Biochemist: The target is a DUF4398 domain-containing protein from Gammaproteobacteria, and the site is a helical surface where alanines, leucines and isoleucines lie among charged residues. How does a minibinder cover the greasy parts without burying a charge that has no partner?

The target sequence is MLNSVKPHWRALSLPALLTMMFIALPGCSSTPKPVAEMSAAETALNSAENEDATKHAPVRMDRARQKMKQAKLELAKENYESAKRLAEEAQADAELAKAITAKAEADRAVSELENSIKVLREEIMRARKRQ

The binder's starting sequence is GESIIDFIEEKLDKMMKSIKTLRKLAEKLDKDDDDDDDDDDDDGDDSYFFADMKTMISMLKFNIAVLREFFRKSQDGDGDDEEIKKEAKVIKDN

Predicted complex (target, then binder):
């Protein structure tokens, strides 16, 4: 002799399970795809390459390129927070490489100016001795 | 002849002062390696700052080349003082 069962209880359990699945989707932090940060990093890297920064700051340029490569890999994995951070670091390294390059070129140009003046003064001094 | 050489040396001295100013500006680019300078109020004009340095360097380069040619002409005995004075005025802006 079997006791009656509560079939409506089984029907309620299926909706409760589906509701638990919706609740178990945590952590919708608004982490947008970092399109702007990726674009800014690419632009900074291209600018640094065009200014010949690899010649003057090879370690910084290599670091920037590696971080950009890693940012693209994290982007493909949809790891947007990591991709954003790596892109921002790549941009910072590229901008620093440009600054190092500009300073190195300025220092060289200043030294060349000084040497040109020195050479001209020596020529003048020799001309004075012949008078 | 001696007044021309004195003019050239005066212009070289002025150019050396400008070059010392360029060195001081370039040294300020290294200050960002050290955070003990807690003043970040430099306005972020680094791109314009480098463009101004490039302009000054180009002007000095041109003026040295003109001054060298001016000296060479004076040594070759051309002796046209009015032409020499005209070329010297090109150097005035520095």
């Amino acid at each position: 002799m079997l006791n009656s069962v509560k079939p409506h209880w089984r029907a309620l359990s299926l909706p409760a399970l589906l509701t638990m699945m919706f609740i178990a989707l945590p952590g919708c932090s608004s982490t947008p795809k970092p399109v702007a940060e990726m674009s800014a990093a690419e632009t900074a890297l291209n600018s640094a390459e065009n200014e010949d920064a690899t010649k003057h700051a090879p370690v910084r340029m290599d670091r920037a390129r590696q971080k950009m490569k890693q940012a693209k890999l994290e982007l493909a994995k949809e790891n947007y927070e990591s991709a954003k951070r790596l892109a921002e670091e790549a941009q910072a390294d590229a901008e620093l490489a440009k600054a190092i390059t500009a300073k190195a070129e300025a220092d060289r140009a200043v030294s060349e100016l000084e040497n040109s003046i020195k050479v001209l003064r020596e020529e003048i001094m020799r001309a004075r001795k012949r008078q | 002849g001696e007044s021309i050489i004195d003019f050239i040396e005066e212009k070289l001295d002025k150019m050396m002062k400008s070059i010392k100013t360029l060195r001081k500006l370039a040294e300020k680019l290294d200050k960002d390696d050290d955070d003990d300078d807690d003043d970040d109020d430099d306005d972020g004009d680094d791109s314009y700052f480098f463009a101004d340095m490039k302009t000054m360097i180009s002007m000095l380069k041109f003026n040295i080349a003109v001054l060298r040619e001016f000296f060479r002409k004076s040594q070759d005995g051309d002796g046209d003082d009015e032409e020499i004075k005209k070329e010297a005025k090109v150097i005035k802006d520095n």

Structural biologist: It begins by laying two helices along that surface. All the structures and binding outcomes here come from computation, and none from measurement. Each mutant is compared with the best design so far, the parent sequence.

Biochemist: What happens with I8K, I57V and R68E in the binder?

Structural biologist: That mutant underperforms badly in silico, and its position on the target becomes too uncertain to interpret. In the parent sequence, I8 grazes target I124, I57 rests against target A109 and L113, and R68 hydrogen-bonds to the backbone of target S116 and forms a salt bridge with E123. Reversing that charge could cause repulsion, but no replacement can be singled out.

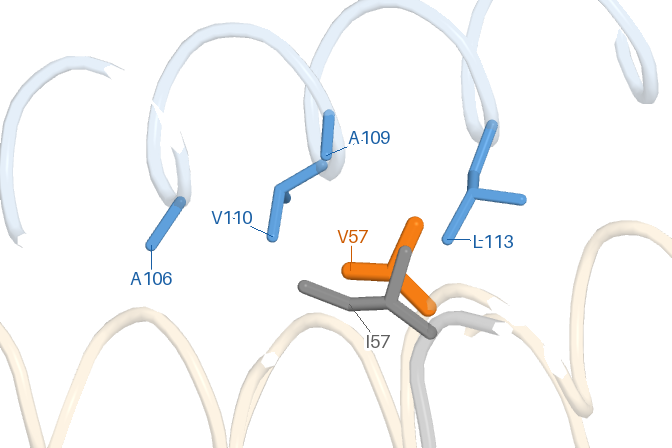
Binder I57V, overlaid on the earlier pose by target A109 and L113, with the old side chain gray, the new one orange and target residues blue. Throughout, dashed lines are the polar contacts of just the one model drawn; only those that persist from model to model count as bonds in the text.

Biochemist: What about L12F, L67I and F71Y?

Structural biologist: They underperform in silico. F12 keeps leucine's contacts with target I117, L120 and R121 and adds I124. I67 settles against target L120, while Y71 loses phenylalanine's hold on target L120 and E123. The larger side chains may fit less comfortably, though the contacts don't settle it.

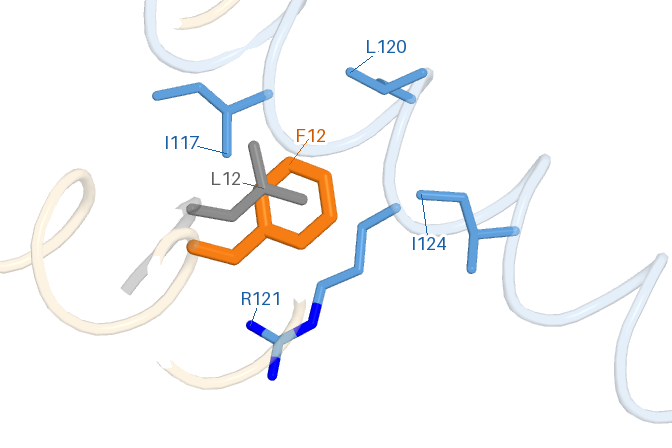
Binder L12F beside target I117, L120, R121 and I124.

Biochemist: How do D6S, E9L and F50I fare?

Structural biologist: The mutant is about level with the parent sequence in silico, so it isn't kept. Both acids give up salt bridges to target R128, but L9 lies against target R121, I124 and M125, and I50 still meets target A102. New nonpolar contact may offset the lost charge pairing.

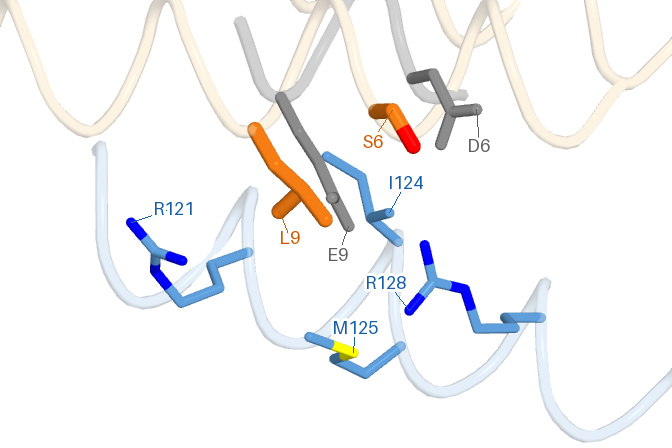
Binder E9L and D6S near target R121, I124, M125 and R128.

Biochemist: And D30N, L60G and I64V?

Structural biologist: There is little change in silico, and the parent sequence stays. N30 loses the salt bridge to target K103, and both G60 and V64 retreat from target L113. Binder M15 and M16 gain contacts with target I117 and E114, respectively, which might compensate.

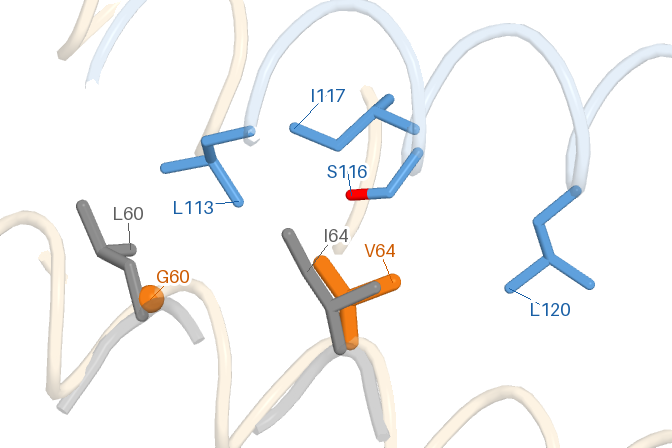
Binder I64V and L60G by target L113, S116 and I117.

Biochemist: What do D6E, L22V and L29F do?

Structural biologist: They roughly tie in silico and are set aside. V22 touches target V110 as leucine does, and F29 extends from target K103 to A99. Binder residues 6 and 9 both lose their salt bridges to target R128, again with no net penalty.

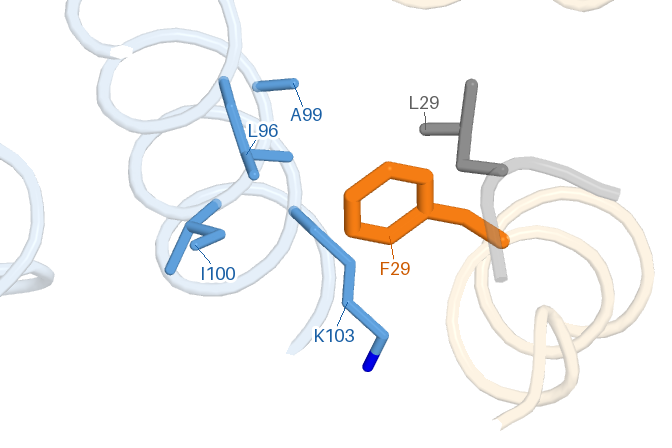
Binder L29F near target A99 and K103.

Biochemist: Suppose the replacements are L22I, I57V and F71L.

Structural biologist: Performance in silico stays about the same, as does our choice of parent sequence. I22 retains target V110, and V57 retains target A109 and L113. L71 holds target E123 and I124 but lets go of L120 and A127. Since valine is tolerated at 57 here, it probably doesn't explain the first mutant's result alone.

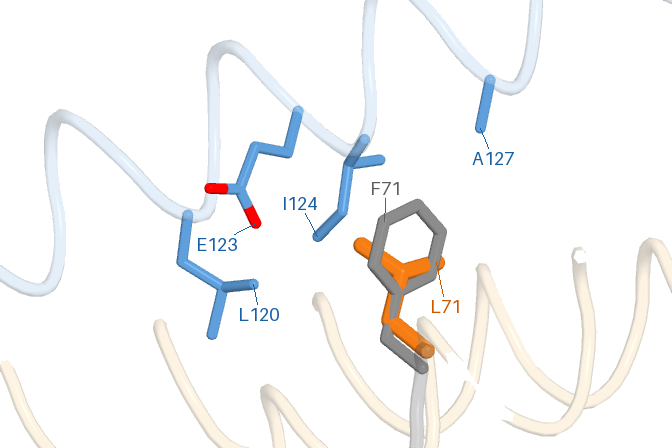
Binder F71L beside target L120, E123, I124 and A127.

Biochemist: What comes of R23K with A26I?

Structural biologist: This mutant outperforms in silico and becomes the parent sequence. K23 drops arginine's hydrogen bond to target S111 but keeps the V110 contact and E114 salt bridge. Where A26 only skims target K103 and D107, I26 nestles against K103 and A106. A target alanine leaves room for a larger partner, so filling that space plausibly helps, though either replacement could contribute.

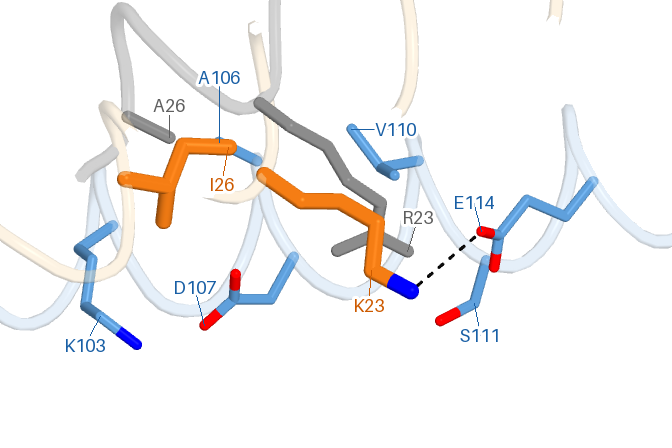
Binder R23K and A26I along target K103, A106, V110 and E114.

Biochemist: How about F50L, I57D and L67M?

Structural biologist: They underperform by a wide margin in silico. L50 loses target A102, and M67 remains at the fringe of target L120. D57 hardly reaches target A109 and L113, and binder K61 and I64 also come away from L113. A carboxylate is costly to strip of water beside nonpolar residues, making D57 my main suspect.

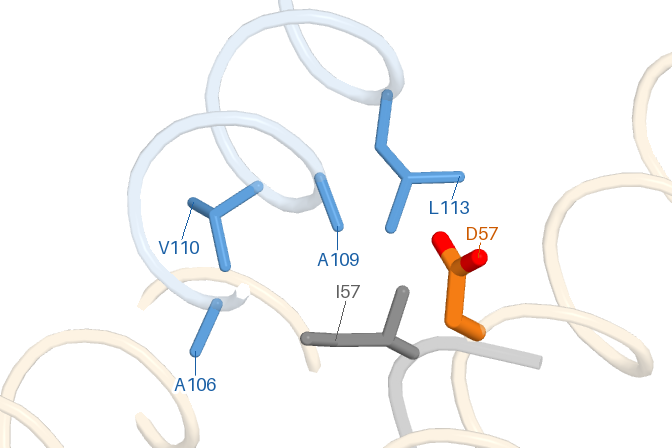
Binder I57D facing target A109 and L113.

Biochemist: What is the result for E9M, L12Q and L67I?

Structural biologist: In silico, the mutant underperforms. M9 trades the salt bridge with target R128 for contact with R121 and M125, and I67 meets target L120. Q12 keeps target I117 but loses L120 and R121, and binder R68 loses its polar links. A polar amide may be a poor substitute for leucine on this greasy patch.

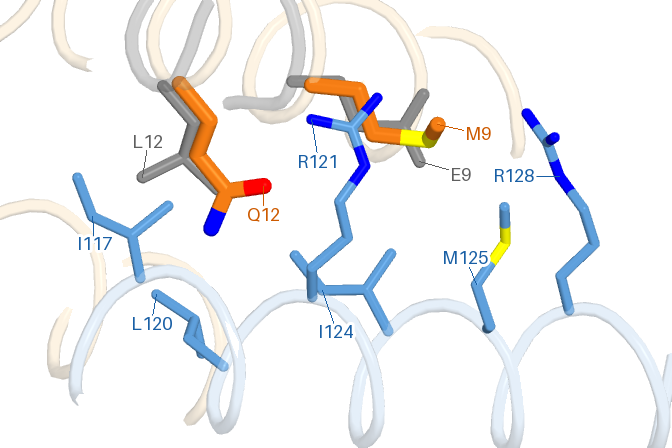
Binder L12Q and E9M near target I117, L120, R121 and M125.

Biochemist: Where do I26D, L60Y and K61M land?

Structural biologist: Far behind the parent sequence in silico. Y60 and M61 both still touch target L113. D26 forms a salt bridge with target K103, but abandons A106 and sits near the like-charged D107. Repulsion and lost packing could outweigh the new pairing, although the other replacements may share the blame.

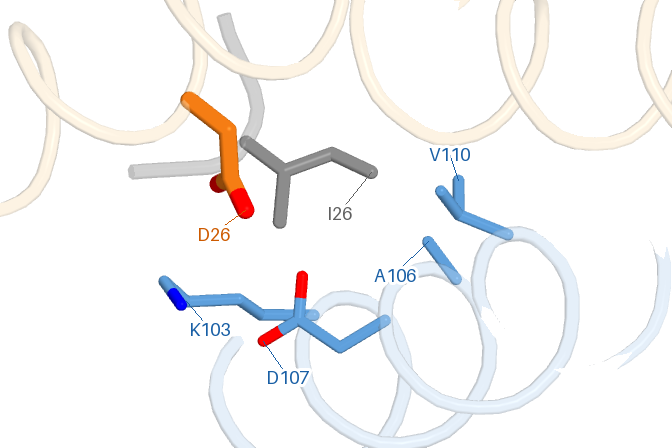
Binder I26D near target K103, A106 and D107.

Biochemist: What about I5E, D13I and L67I?

Structural biologist: They make no real difference in silico and aren't carried forward. E5 goes beyond isoleucine's glancing contact, lying along target I124, A127 and R128 and hydrogen-bonding to Q131. I13 loses the salt bridge with target R121, which binder E9 takes over. I67 again meets target L120, and its tolerance here points toward the other replacements in the earlier mutants containing it.

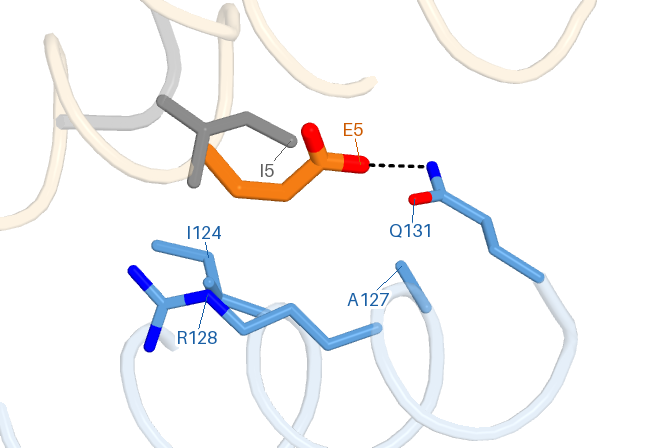
Binder I5E beside target I124, A127, R128 and Q131.

Biochemist: And if the binder carries E9Y, I57S and R68W?

Structural biologist: It underperforms heavily in silico. Y9 lies against target R121, I124 and R128 without a salt bridge. W68 covers target V119, L120 and E123 but forfeits arginine's polar links. Small, polar S57 pulls back from target A109 and L113, so the added aromatic surface apparently cannot repay these losses.

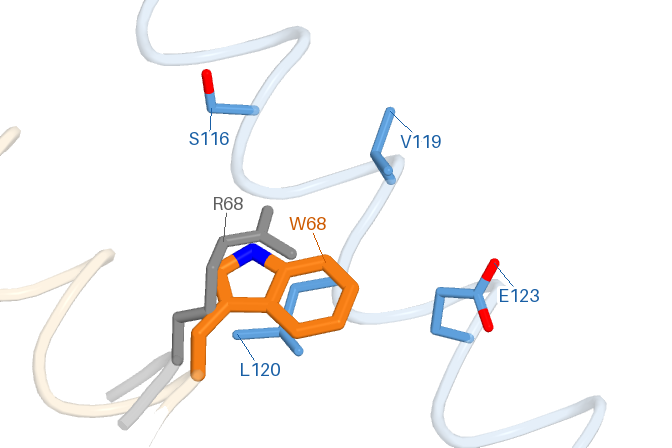
Binder R68W by target S116, V119, L120 and E123.

Biochemist: What follows from I5V, D13E and I19R?

Structural biologist: A steep drop in silico, with no reliable bound arrangement. In the parent sequence, I5 brushes target I124 and R128, D13 pairs with target R121, and I19 sits against target L113 and E114. The first two replacements are conservative, so I suspect the long, charged arginine crowds the interface at 19.

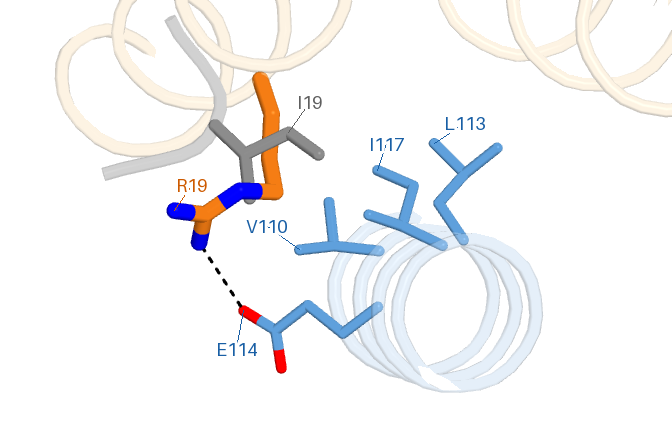
Binder I19R near target V110, L113, E114 and I117.

Biochemist: How does the combination K23A, I26M and L67K do?

Structural biologist: It underperforms severely in silico, and again the binder cannot be placed with confidence. Alanine cannot keep K23's salt bridge to target E114, flexible methionine may not reproduce I26's fit against target K103 and A106, and K67 would bring a charge near target L120. Any of these could matter.

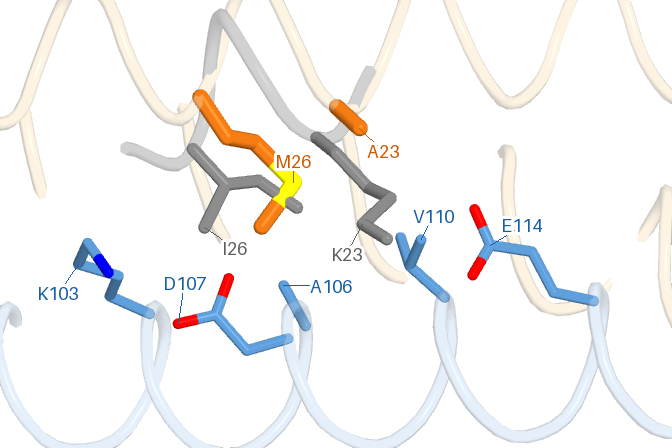
Binder I26M and K23A by target K103, A106, V110 and E114.

Biochemist: What about D13L with I57A?

Structural biologist: The pair greatly underperforms in silico. L13 loses the salt bridge to target R121, and A57 keeps target A109 but no longer reaches L113. Losing D13 is tolerated in the D13I mutant, albeit with E9 stepping in, so the shortened side chain at 57 is the likelier cause.

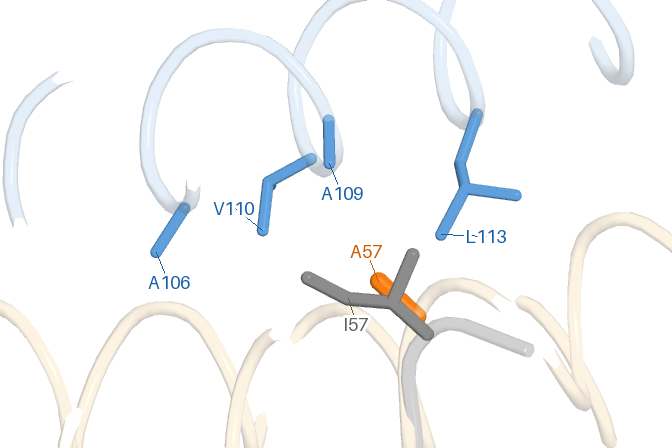
Binder I57A opposite target A109 and L113.

Biochemist: What is the effect of E9D, M15Q and I64M?

Structural biologist: The mutant outperforms in silico, and all three pass into the parent sequence. D9 gives up glutamate's contact with target I124 but bridges both R121 and R128, while binder I5 and I8 close in on I124. Q15, like methionine, only skims target I117, and M64 keeps target S116 and I117 while releasing L113. The shared charge pairing is an attractive explanation, but it isn't isolated.

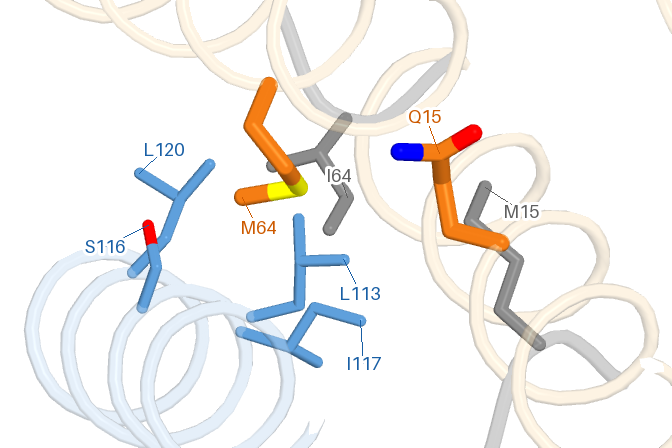
Binder I64M and M15Q near target L113, S116 and I117.

Biochemist: And D30K, D33I and K54R?

Structural biologist: These outperform in silico, giving a new parent sequence. D33 has no lasting contact, whereas I33 fits against target L96, A99, I100 and K103. R54 gains a salt bridge to target E51 that lysine lacks. K30 still touches target K103, without aspartate's salt bridge. Extending the nonpolar interface and adding a charge pair at its edge may both contribute.

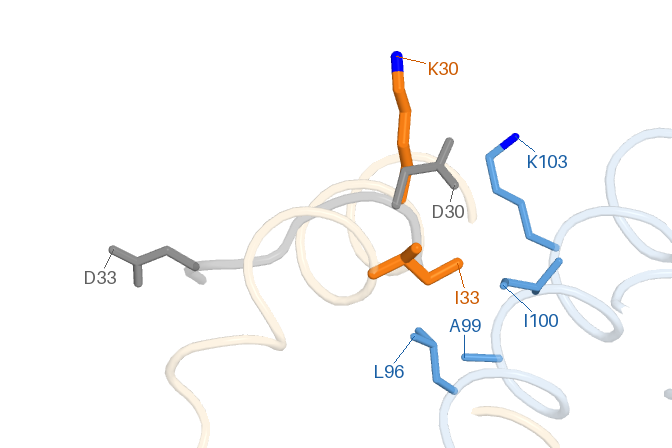
Binder D33I and D30K by target L96, A99, I100 and K103, with the old binder overlaid on the new pose.

Biochemist: What do D43R and F49L change?

Structural biologist: Very little in silico, so the parent sequence stands. Position 43 is in a binder loop and 49 in its second helix. Neither engages the target consistently before or after, which probably explains the indifference.

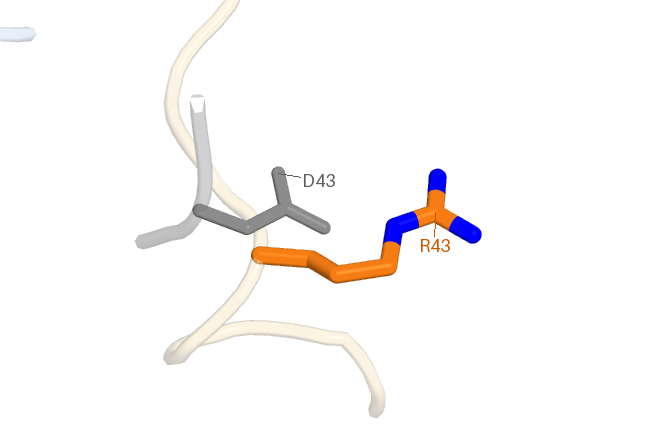
Binder D43R, with no target residue near enough to draw.

Biochemist: What happens with D9Y, L12Y and K61F?

Structural biologist: That mutant underperforms sharply in silico. Y9 touches target I124 and M125 but loses the bridges to R121 and R128, and binder D13 loses its R121 bridge too. Y12 shifts from target L120 to I124. F61 makes firmer contact than lysine with target A109, E112 and L113. Bulky rings may disturb the fit while leaving the arginines without partners.

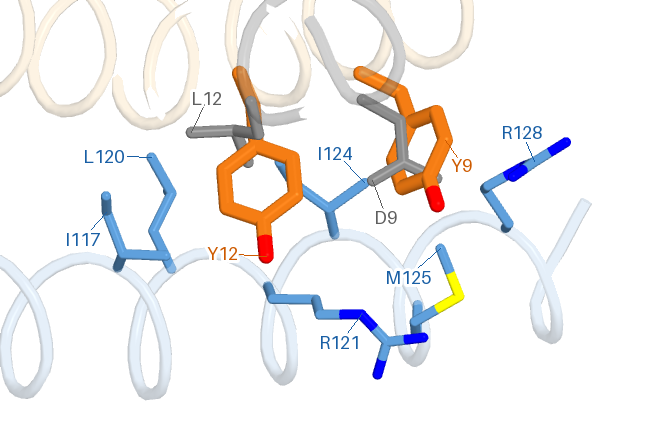
Binder L12Y and D9Y among target I117, L120, R121, I124 and R128.

Biochemist: Which design is best overall?

Structural biologist: The one combining E9D, M15Q, R23K, A26I, D30K, D33I, K54R and I64M. It far outperforms the starting design in silico, and its predicted interface is confident.

Its sequence is GESIIDFIDEKLDKQMKSIKTLKKLIEKLKKDIDDDDDDDDDDGDDSYFFADMRTMISMLKFNMAVLREFFRKSQDGDGDDEEIKKEAKVIKDN

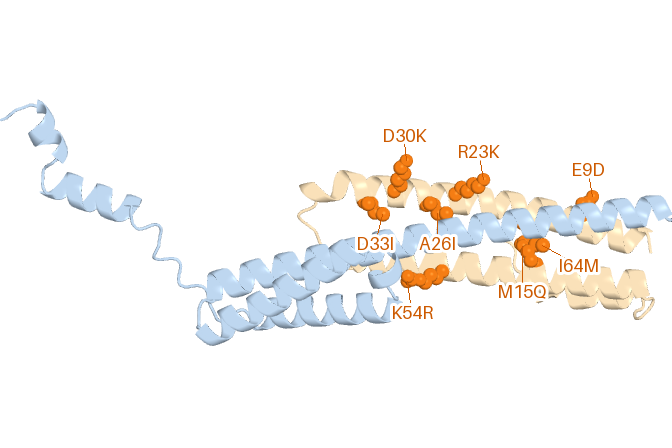
The final complex, with the target pale blue, the binder pale orange and side chains that differ from the start as orange spheres.

Biochemist: So what does this target want from a binder?

Structural biologist: The predictions favor a long strip of aliphatic side chains: binder L12 against target I117 and L120, I19 against target L113, I26 and I57 by target A106 and A109, and I33 against target L96, A99 and I100. Binder F50 and F71 cover target A102 and I124, respectively.

Along the edges they favor complementary polar groups: binder D9 between target R121 and R128, K23 by target E114, R54 by target E51, and R68 hydrogen-bonding to target S116. Several salt bridges can be traded away without a net predicted cost, so the nonpolar strip looks like the priority.

They disfavor mutants with tiny or polar residues at binder position 57, aromatic or polar residues at 12, arginine at 19, aspartate at 26, or glutamate or tryptophan at 68. Because those replacements come in groups, each preference remains an inference.